# Designing a minibinder for a Rhodobacterales Hint domain protein

The target is a Hedgehog/Intein (Hint) domain-containing protein from Rhodobacterales.

Target sequence: MSTPTPPTTSPTAAPRDWTCHVLRGADFRVVAGVNAGDALEAVEDLCPGDVYRLSDDGPAWRLAVREAGDDAARAGPATLSTAVARAVAAGSEIGAAGDRVVLEARLTLMAPDGGRAQILLIAVTSAEGEASDLRCALPLDPIEPGADYTLIGIDTDPGTVPLADVTSIAFGRGTAITLADGRQVPIEDLEPGMRVLTHNHGAQPLRWVARRTVRAVGASAPVVIGRGVLGNSADLVVSQHQRLFIYQRGADRIGRSADILVKAQYLVDGARVFIRKGGFCDWFTPVFDRHEVIYAEGIPAESLEVNDATRPGLPEEIAEQVAEQLPSLSHTTHPGTEPDAEELSRAGPDRFHRPGTWSDGQG

Starting binder: MKISPEELEKELKKIVKEFKEKGIPFEDLFEVLLDIEDEVLEEYADSEEYEDYKYVFEDIMVLTPREYIEGR

Here is the predicted structure of the unmutated complex.
């Protein structure tokens, strides 16, 4: 399986990969101040007092990060640190695999209402070690596109920053989850140890449900998939990055597969599938021993695998069971065909409509 | 002699209804469906219609809880 770890280090877990969603520095502009006209750039170029505006069409990008085995020896959530560089992992939309990922600073911005918003300034540089090729921002607080944020603090020694809630898997309160016995239960009523129906592995025990409440702005606003659009039994409320399994029939299948993974944001049509901004959203993330496909409102959706990064957040009894049964956990994305945004856009959202029941006919 | 994807779908639906009539627990039915899927997809792995067989199982597994527990 793996080669032995060198004797000068502790026995280490395997390398682990995790993902987060970042804003490109190039999508910010200084609209007032010393650096007016510039993007969000290297930490040494920043000037407190500059006013930044995020582009209205600046998307969040998936950054996949690999922690080396010796760095991953400590238990705990995924982290970034100015002291320890990471590498870009496979599946990243930013950088190339092997590129260097370095936390440069924690920035404190003043929102238009006078409140604070923090972001992490991250450098992604080529594996050859050039000074820096790209800057991106990991929001610790939601950033509203088009709003003006004043840079009020630069902390180049923030220590180790834990990245709780970096997962893109999130379901809204009220989402019905199918249990092993076929009953559907609201996700907020799930408890660890309940047996959940999974597509490929039958009944599997739920290990934990993470909960978080966020402001519904920008990339943090939920997608609402109207009842029936994907064959879902009720409106389905998910994060923009939640992946859903969509199956296709016929010779013109996207990706030449009966099933594909589609992020909810790519299903948005402004009518039956829309982004709901404003207020707050309660997010629930179910966690299993393996990367499972579960049924949310009766349709298949991705769930989160337990890994060393999430283990400290588990109840003590569950954490002990996980450590005893699965000592080498890692966060992995579900294998499968994931078409790009242009391919999905050309196909149109109506392509993915699914029959409701058996009595509705098959054709 | 070979079962088509359409014939397979018909037979799977029949199995689901028969198990429901006999009162077989849903979990036991689902395990049977998974076993059948493994066998069929292995047998037809080289078929030009492989993805059509796969689609049948995907569709049946999504709809089975509704048919078995609640007729909605």
């Amino acid at each position: 399986m793996s080669t032995p770890t060198p004797p000068t280090t502790s026995p280490t877990a395997a390398p682990r990969d995790w993902t987060c969603h970042v804003l490109r520095g190039a999508d910010f502009r200084v609209v007032a101040g010393v650096n007016a006209g510039d993007a969000l750039e290297a930490v040494e170029d920043l000037c407190p007092g500059d006013v930044y505006r995020l582009s209205d069409d600046g998307p969040a990008w998936r950054l996949a990060v690999r922690e080396a085995g010796d760095d991953a020896a400590r238990a705990g959530p995924a982290t970034l640190s100015t002291a320890v560089a990471r590498a870009v992992a496979a599946g990243s939309e930013i950088g190339a695999a092997g590129d260097r990922v370095v936390l440069e600073a924690r920035l404190t911005l003043m929102a238009p209402d006078g409140g604070r918003a923090q972001i992490l300034l991250i450098a992604v540089t080529s594996a050859e070690g050039e000074a820096s090729d790209l800057r991106c921002a990991l929001p610790l607080d939601p950033i509203e596109p088009g709003a003006d944020y004043t840079l009020i603090g630069i902390d180049t020694d923030p220590g180790t920053v834990p990245l709780a809630d970096v997962t893109s898997i999130a379901f809204g309160r009220g989402t019905a989850i199918t249990l092993a016995d076929g009953r559907q239960v609201p996700i907020e009523d799930l408890e660890p140890g309940m047996r959940v129906l999974t597509h490929n592995h039958g009944a599997q025990p739920l290990r934990w449900v993470a909960r978080r409440t966020v402001r519904a702005v920008g990339a943090s606003a939920p997608v609402v998939i109207g009842r029936g659009v994907l064959g879902n039994s009720a409106d389905l409320v998910v994060s923009q990055h939640q992946r859903l399994f969509i199956y296709q029939r016929g010779a013109d299948r996207i990706g030449r597969s009966a099933d594909i993974l589609v992020k909810a944001q790519y299903l948005v049509d402004g009518a039956r599938v829309f982004i709901r901004k404003g207020g707050f959203c309660d997010w629930f993330t179910p966690v299993f021993d393996r990367h499972e496909v579960i049924y949310a409102e009766g349709i298949p959706a991705e769930s989160l695998e337990v890994n060393d990064a999430t283990r400290p957040g588990l109840p003590e009894e569950i954490a002990e069971q996980v450590a005893e049964q699965l000592p080498s956990l890692s966060h992995t994305t579900h294998p499968g065909t994931e078409p790009d945004a242009e391919e999905l856009s050309r196909a149109g959202p109506d392509r993915f409509h699914r029959p409701g029941t058996w009595s509705d006919g098959q054709g | 002699m070979k079962i088509s994807p359409e014939e397979l779908e018909k037979e799977l639906k029949k199995i689901v209804k028969e198990f429901k009539e006999k009162g077989i627990p849903f979990e036991d039915l689902f395990e049977v469906l998974l076993d059948i899927e493994d066998e069929v997809l292995e047998e037809y792995a080289d078929s030009e219609e492989y993805e059509d067989y796969k689609y049948v199982f995907e569709d049946i597994m999504v709809l089975t809880p509704r048919e078995y527990i609640e007729g909605r």

All structures here are modeled, and every effect on binding is predicted from them rather than measured.

## Charged contacts and the helix 2 face

Step 1. Binder E27 and K54 form salt bridges with target R195 and D259, while E9 has no steady partner. How does E9D+E27G+K54N look for binding beside the starting design, the first reference?

Prediction: Poor; binding deteriorates sharply, and no reliable pose emerges. Losing the bridges may matter, as may a helix-loosening glycine, but their effects cannot be separated.

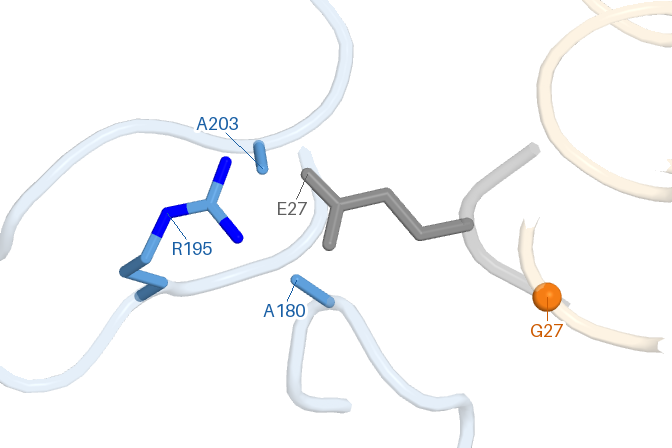
E27G overlaid on the earlier pose near target A180, R195 and A203, with the old side chain gray, the new one orange and target residues blue. Throughout, dashed lines are the polar contacts of just the one model drawn; the discussion ignores those that don't recur across predictions.

Step 2. Binder M61 rests against target H199. If M61H were built, would it be expected to beat the reference?

Prediction: Probably not; it falls far short, with no dependable placement. A rigid, polar ring may fit badly where flexible, nonpolar methionine sits.

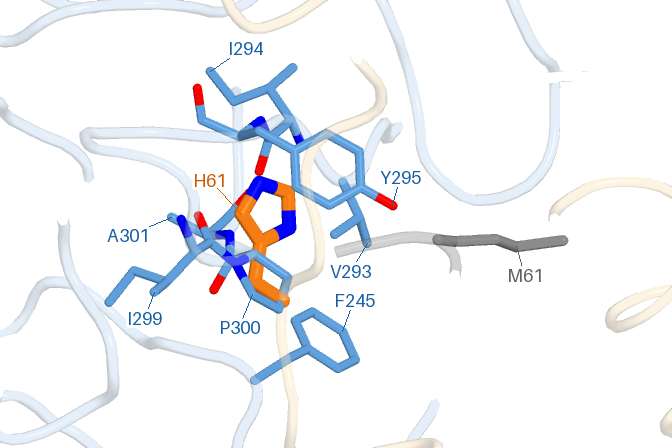
M61H overlaid on the earlier pose near target F245, V293, Y295 and P300.

Step 3. Binder F30 lies on target L197 and G202. Is the modeled binder worse after F30Y?

Prediction: No, it binds about the same, and the reference stays. Y30 keeps L197, leaves G202 and hydrogen-bonds to target Y295. That bond may only repay the cost of taking a hydroxyl out of water.

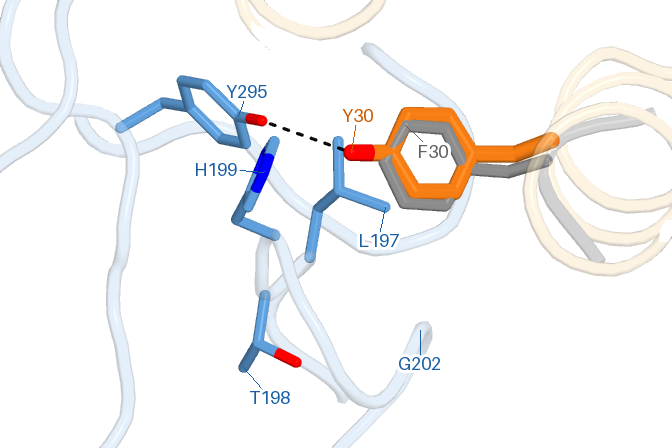
F30Y beside target L197, G202 and Y295.

Step 4. Binder K17 touches target W358, E27 pairs with R195, and E58 meets H199 and Y247 near the like-charged D259. True or false: K17R+E27H+E58D is predicted to bind less tightly than the reference.

Prediction: True, far less tightly, and its pose is uncertain. Histidine probably cannot sustain the R195 bridge, and aspartate shortens the reach of position 58 while keeping its charge. Neither is tested alone.

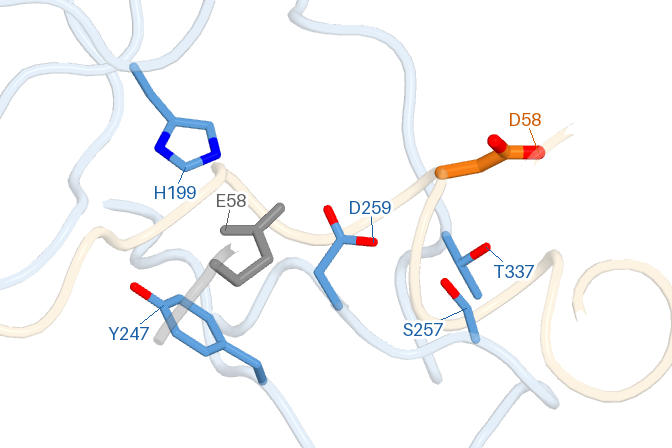
E58D overlaid on the earlier pose near target H199, Y247 and D259.

## Around target H199 and Y247

Step 5. Binder E6 and D59 lack steady partners, and F30 contacts target L197 and G202. Should E6D+F30Y+D59E count as a predicted gain-of-binding variant?

Prediction: Yes, it gains binding and becomes the reference. Y30 keeps both contacts and hydrogen-bonds to target Y295 and the H199 backbone. The longer E59 reaches target Y247, while D6 stays free. Since F30Y alone is neutral, the gain likely needs at least one of its companions.

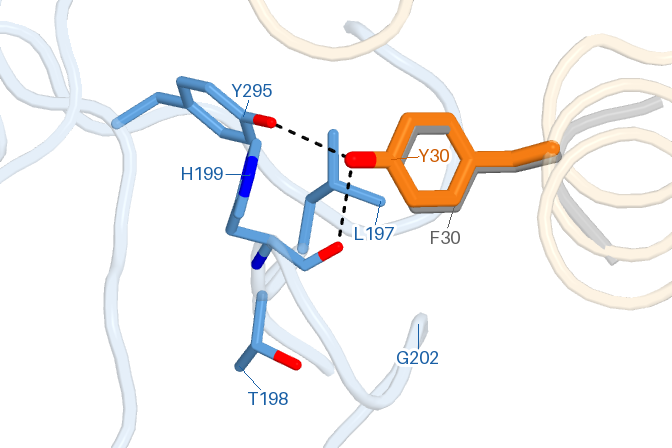
F30Y among target L197, H199, G202 and Y295.

Step 6. Binder E27 contacts target A180 and R195, Y30 bonds to H199 and Y295, and P65 grazes T178 and L197. Could E27Q+Y30F+P65R give a tighter modeled hold?

Prediction: No, a much looser one, without a trustworthy pose. The set removes the charge facing R195 and the bonding hydroxyl, and adds bulk at 65. The starting design docks with F30, so the other replacements are the stronger suspects.

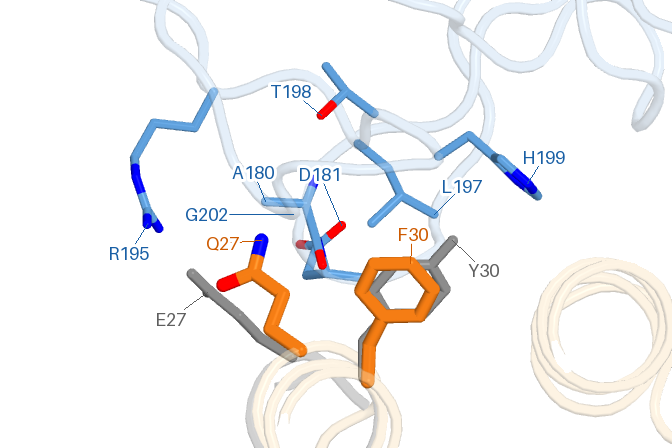
Y30F and E27Q overlaid on the earlier pose near target R195, L197 and H199.

Step 7. Binder K13 lies against target W358, L34 touches N200, and D52 pairs with R253. How does K13Q+L34H+D52Q look for binding?

Prediction: Poor; binding drops steeply and the placement becomes unreliable. Neutral glutamine cannot form the R253 salt bridge, though either accompanying replacement could also contribute.

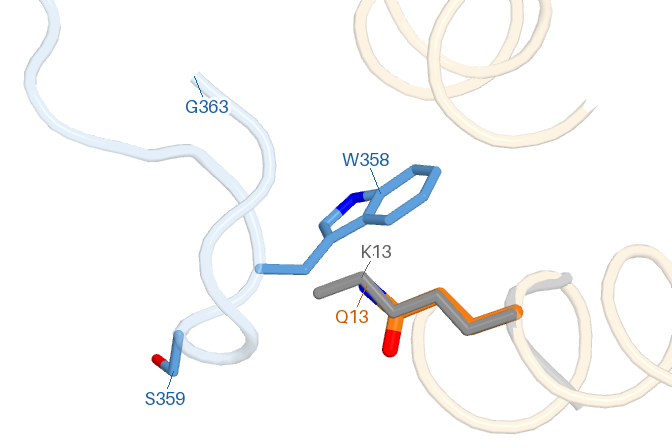
K13Q near target W358 and S359.

Step 8. Binder E58 hydrogen-bonds to target H199 and sits against Y247 and D259. If E58F were built, would it be expected to beat the reference?

Prediction: Most likely, yes, and it becomes the new reference. F58 touches the same residues, probably benefiting from ring contact with H199 and Y247 and from ending the repulsion with D259. Elsewhere, binder K13 gains a hydrogen bond to the target S359 backbone, and R72 reaches T357.

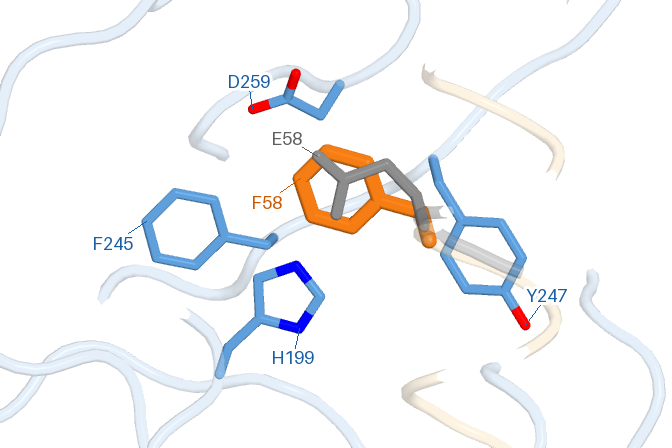
E58F among target H199, F245, Y247 and D259.

## The rim and the target's W358 loop

Step 9. Binder D38, on helix 2, has no lasting target contact. Is the modeled binder worse after D38E?

Prediction: No, it binds about the same, so the reference stands. E38 also touches nothing on the target, which likely explains why its extra length matters little.

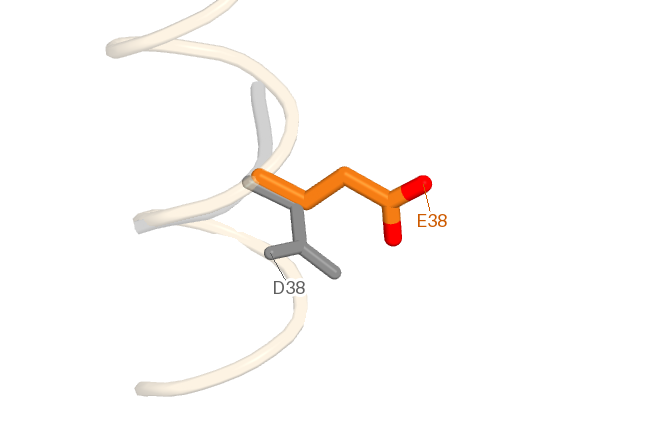
D38E, with no target residue close enough to draw.

Step 10. Binder K13 lies on target W358 and bonds to the S359 backbone. True or false: K13L is predicted to bind less tightly than the reference.

Prediction: True, it binds less tightly. L13 still touches W358 but cannot make the side-chain hydrogen bond. Lysine may suit this loop by combining a nonpolar stem with a charged tip.

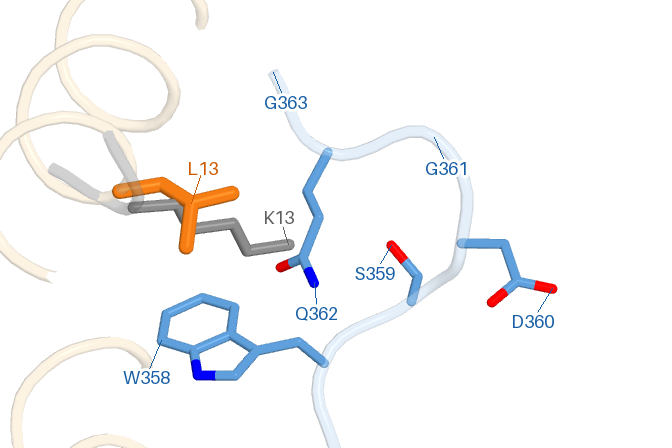
K13L beside target W358, S359 and D360.

Step 11. Binder L63 covers target G356, T357 and W358, E67 touches W358, and I69 meets G182. Should L63N+E67K+I69L count as a predicted gain-of-binding variant?

Prediction: No, binding is neutral, and the set is not kept. N63 retains only W358, while K67 bonds to that residue's backbone and pairs with target D360. L69 still meets G182. Binder E59 gains bonds to target Y247 and R354 as R66 loses its backbone bonds, so gains and losses may cancel.

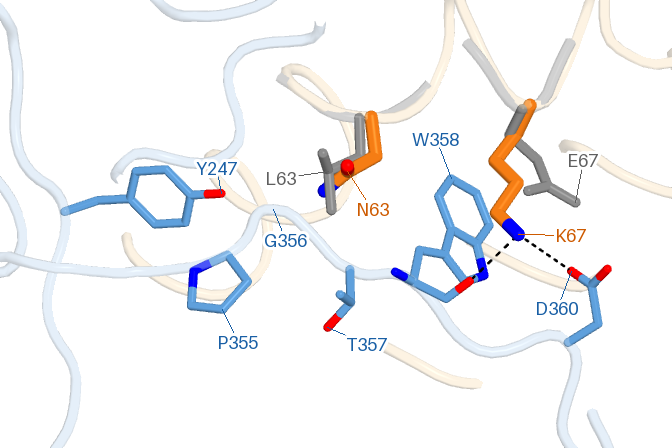
L63N and E67K near target G356, T357, W358 and D360.

Step 12. Binder R66 hydrogen-bonds to the backbone at target G231 and G356. Could R66N give a tighter modeled hold?

Prediction: No, the hold stays similar and the reference is unchanged. N66 keeps only the G356 bond, suggesting that arginine's charge and reach are dispensable here.

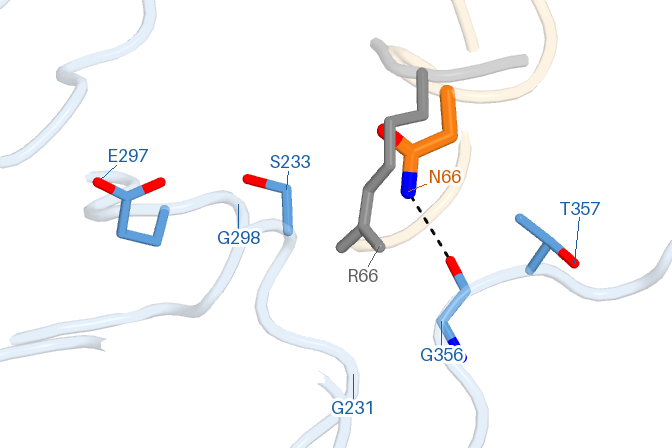
R66N near target G231 and G356.

## Along helix 3 and its flanks

Step 13. Binder E51 touches target R253 and S257 and bonds to the A258 backbone. How does E51W look for binding?

Prediction: Poor; binding deteriorates greatly. W51 touches S257 and A258 and bonds to the R256 backbone, but leaves R253. Binder E59 and V62 lose target Y247, and F58 loses D259. The large ring may shift helix 3, besides removing an acid from an arginine-rich loop.

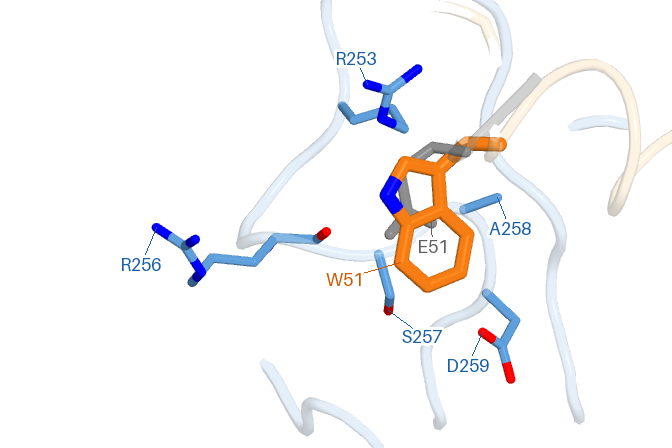
E51W beside target R253, R256, S257 and A258.

Step 14. Binder K13 engages target W358 and S359, F26 covers D181, G182 and L197, and R66 bonds to G231 and G356. If K13E+F26Y+R66K were built, would it be expected to beat the reference?

Prediction: Probably not; it falls far short. E13 lets go of the target, Y26 loses G182, and K66 only brushes S233. Binder V16 and I60 also leave target W358. A weakened grip on that tryptophan is a plausible cause, though no replacement is isolated.

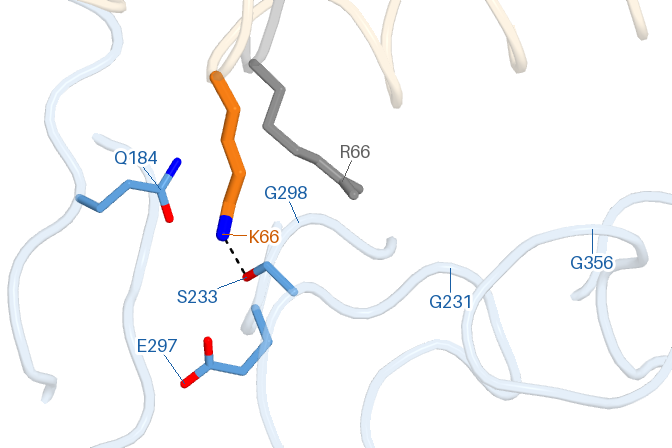
R66K near target G231, S233 and G356.

Step 15. Binder K13 holds target W358 and S359, F58 meets H199, Y247 and D259, and V62 nestles among Y247, Y295 and P300. Is the modeled binder worse after K13L+F58Y+V62T?

Prediction: Yes, it binds worse. L13 loses the S359 bond, Y58 keeps the same neighbors, and the more polar T62 retains only Y295. K13L is unfavorable alone, so the other replacements cannot safely be blamed.

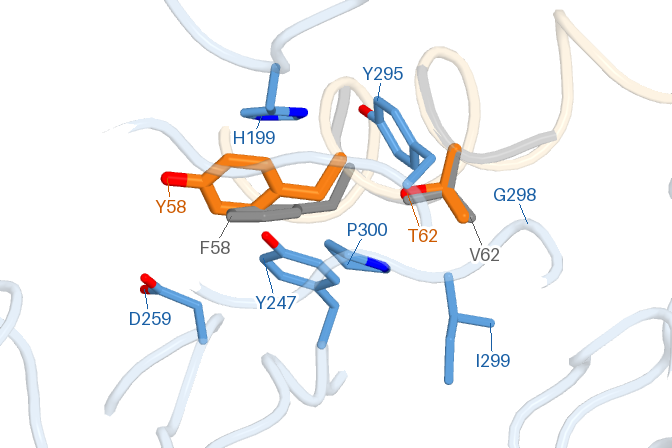
F58Y and V62T near target H199, Y247, Y295 and P300.

Step 16. The binder's terminal R72 touches target T357. True or false: R72Q is predicted to bind less tightly than the reference.

Prediction: False; binding is roughly equal, and R72 stays. Q72 has no steady partner, so the terminal contact probably contributes little.

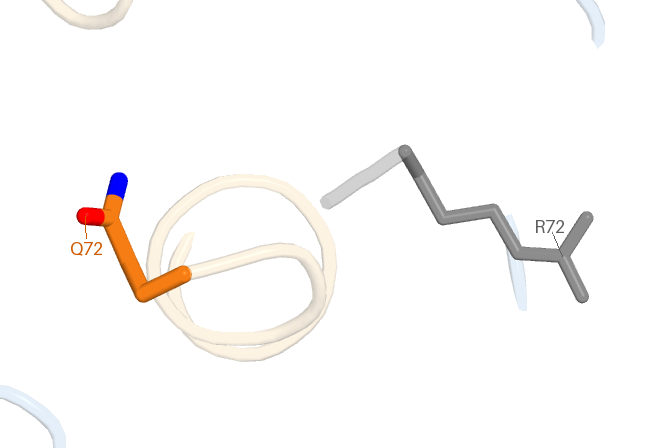
R72Q, with the old binder overlaid on the new pose and no target residue close enough to draw.

Step 17. Binder L34 touches target N200. Should L34M count as a predicted gain-of-binding variant?

Prediction: No, binding is neutral, and L34 stays. M34 moves to target H201 and G202, apparently trading one modest contact patch for another.

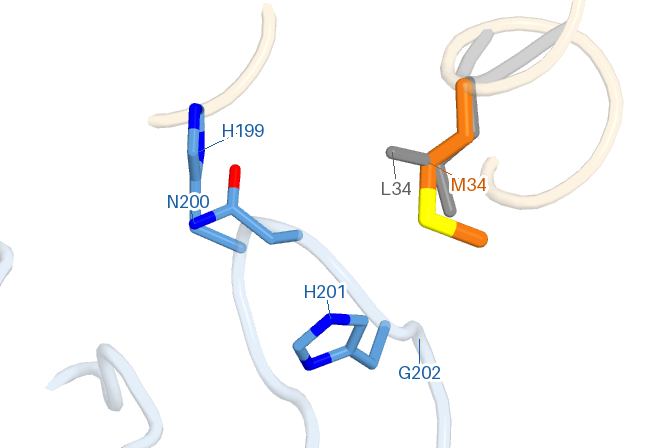
L34M beside target N200, H201 and G202.

## The complete interface

The best design comes from step 8 and carries E6D+F30Y+E58F+D59E. It is predicted to bind far better than the start, with a confidently modeled interface. In that model, binder D6 also forms a salt bridge with target R249, absent in step 5.

Final binder: MKISPDELEKELKKIVKEFKEKGIPFEDLYEVLLDIEDEVLEEYADSEEYEDYKYVFFEIMVLTPREYIEGR

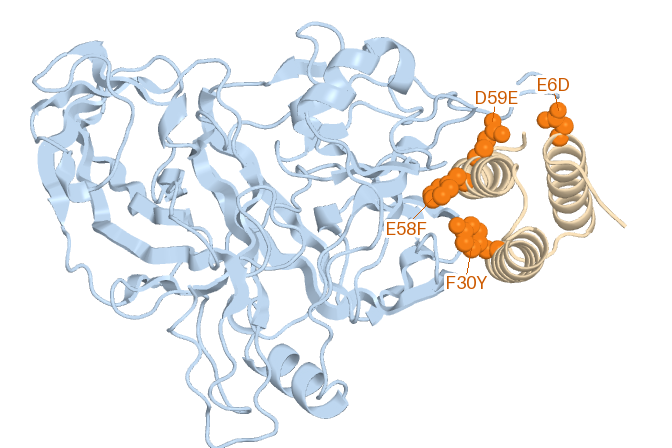
The final complex, with the target pale blue, the binder pale orange and side chains that differ from the start as orange spheres.

## What the predictions favor

Helix 3 carries much of the interface. The predictions favor phenylalanine over glutamate at binder position 58, against target H199, Y247 and D259, and methionine over histidine at 61. Binder Y55, E59 and V62 also gather around target Y247, though none is tested alone.

On helix 2, binder F26 and Y30 cover target L197, with tyrosine helping only in combination. On helix 1, lysine at 13 is favored over leucine beside target W358 and S359.

The salt bridges from binder E27, D52 and K54 to target R195, R253 and D259 look worth keeping. Every variant that replaces one of these residues is predicted to bind far worse, although each carries other replacements too.

Binder positions 34, 38, 66 and 72 tolerate methionine, glutamate, asparagine and glutamine, respectively. The clearest things to avoid are histidine at 61, bulky tryptophan in place of the acid at 51, and an acid at 58 facing target D259.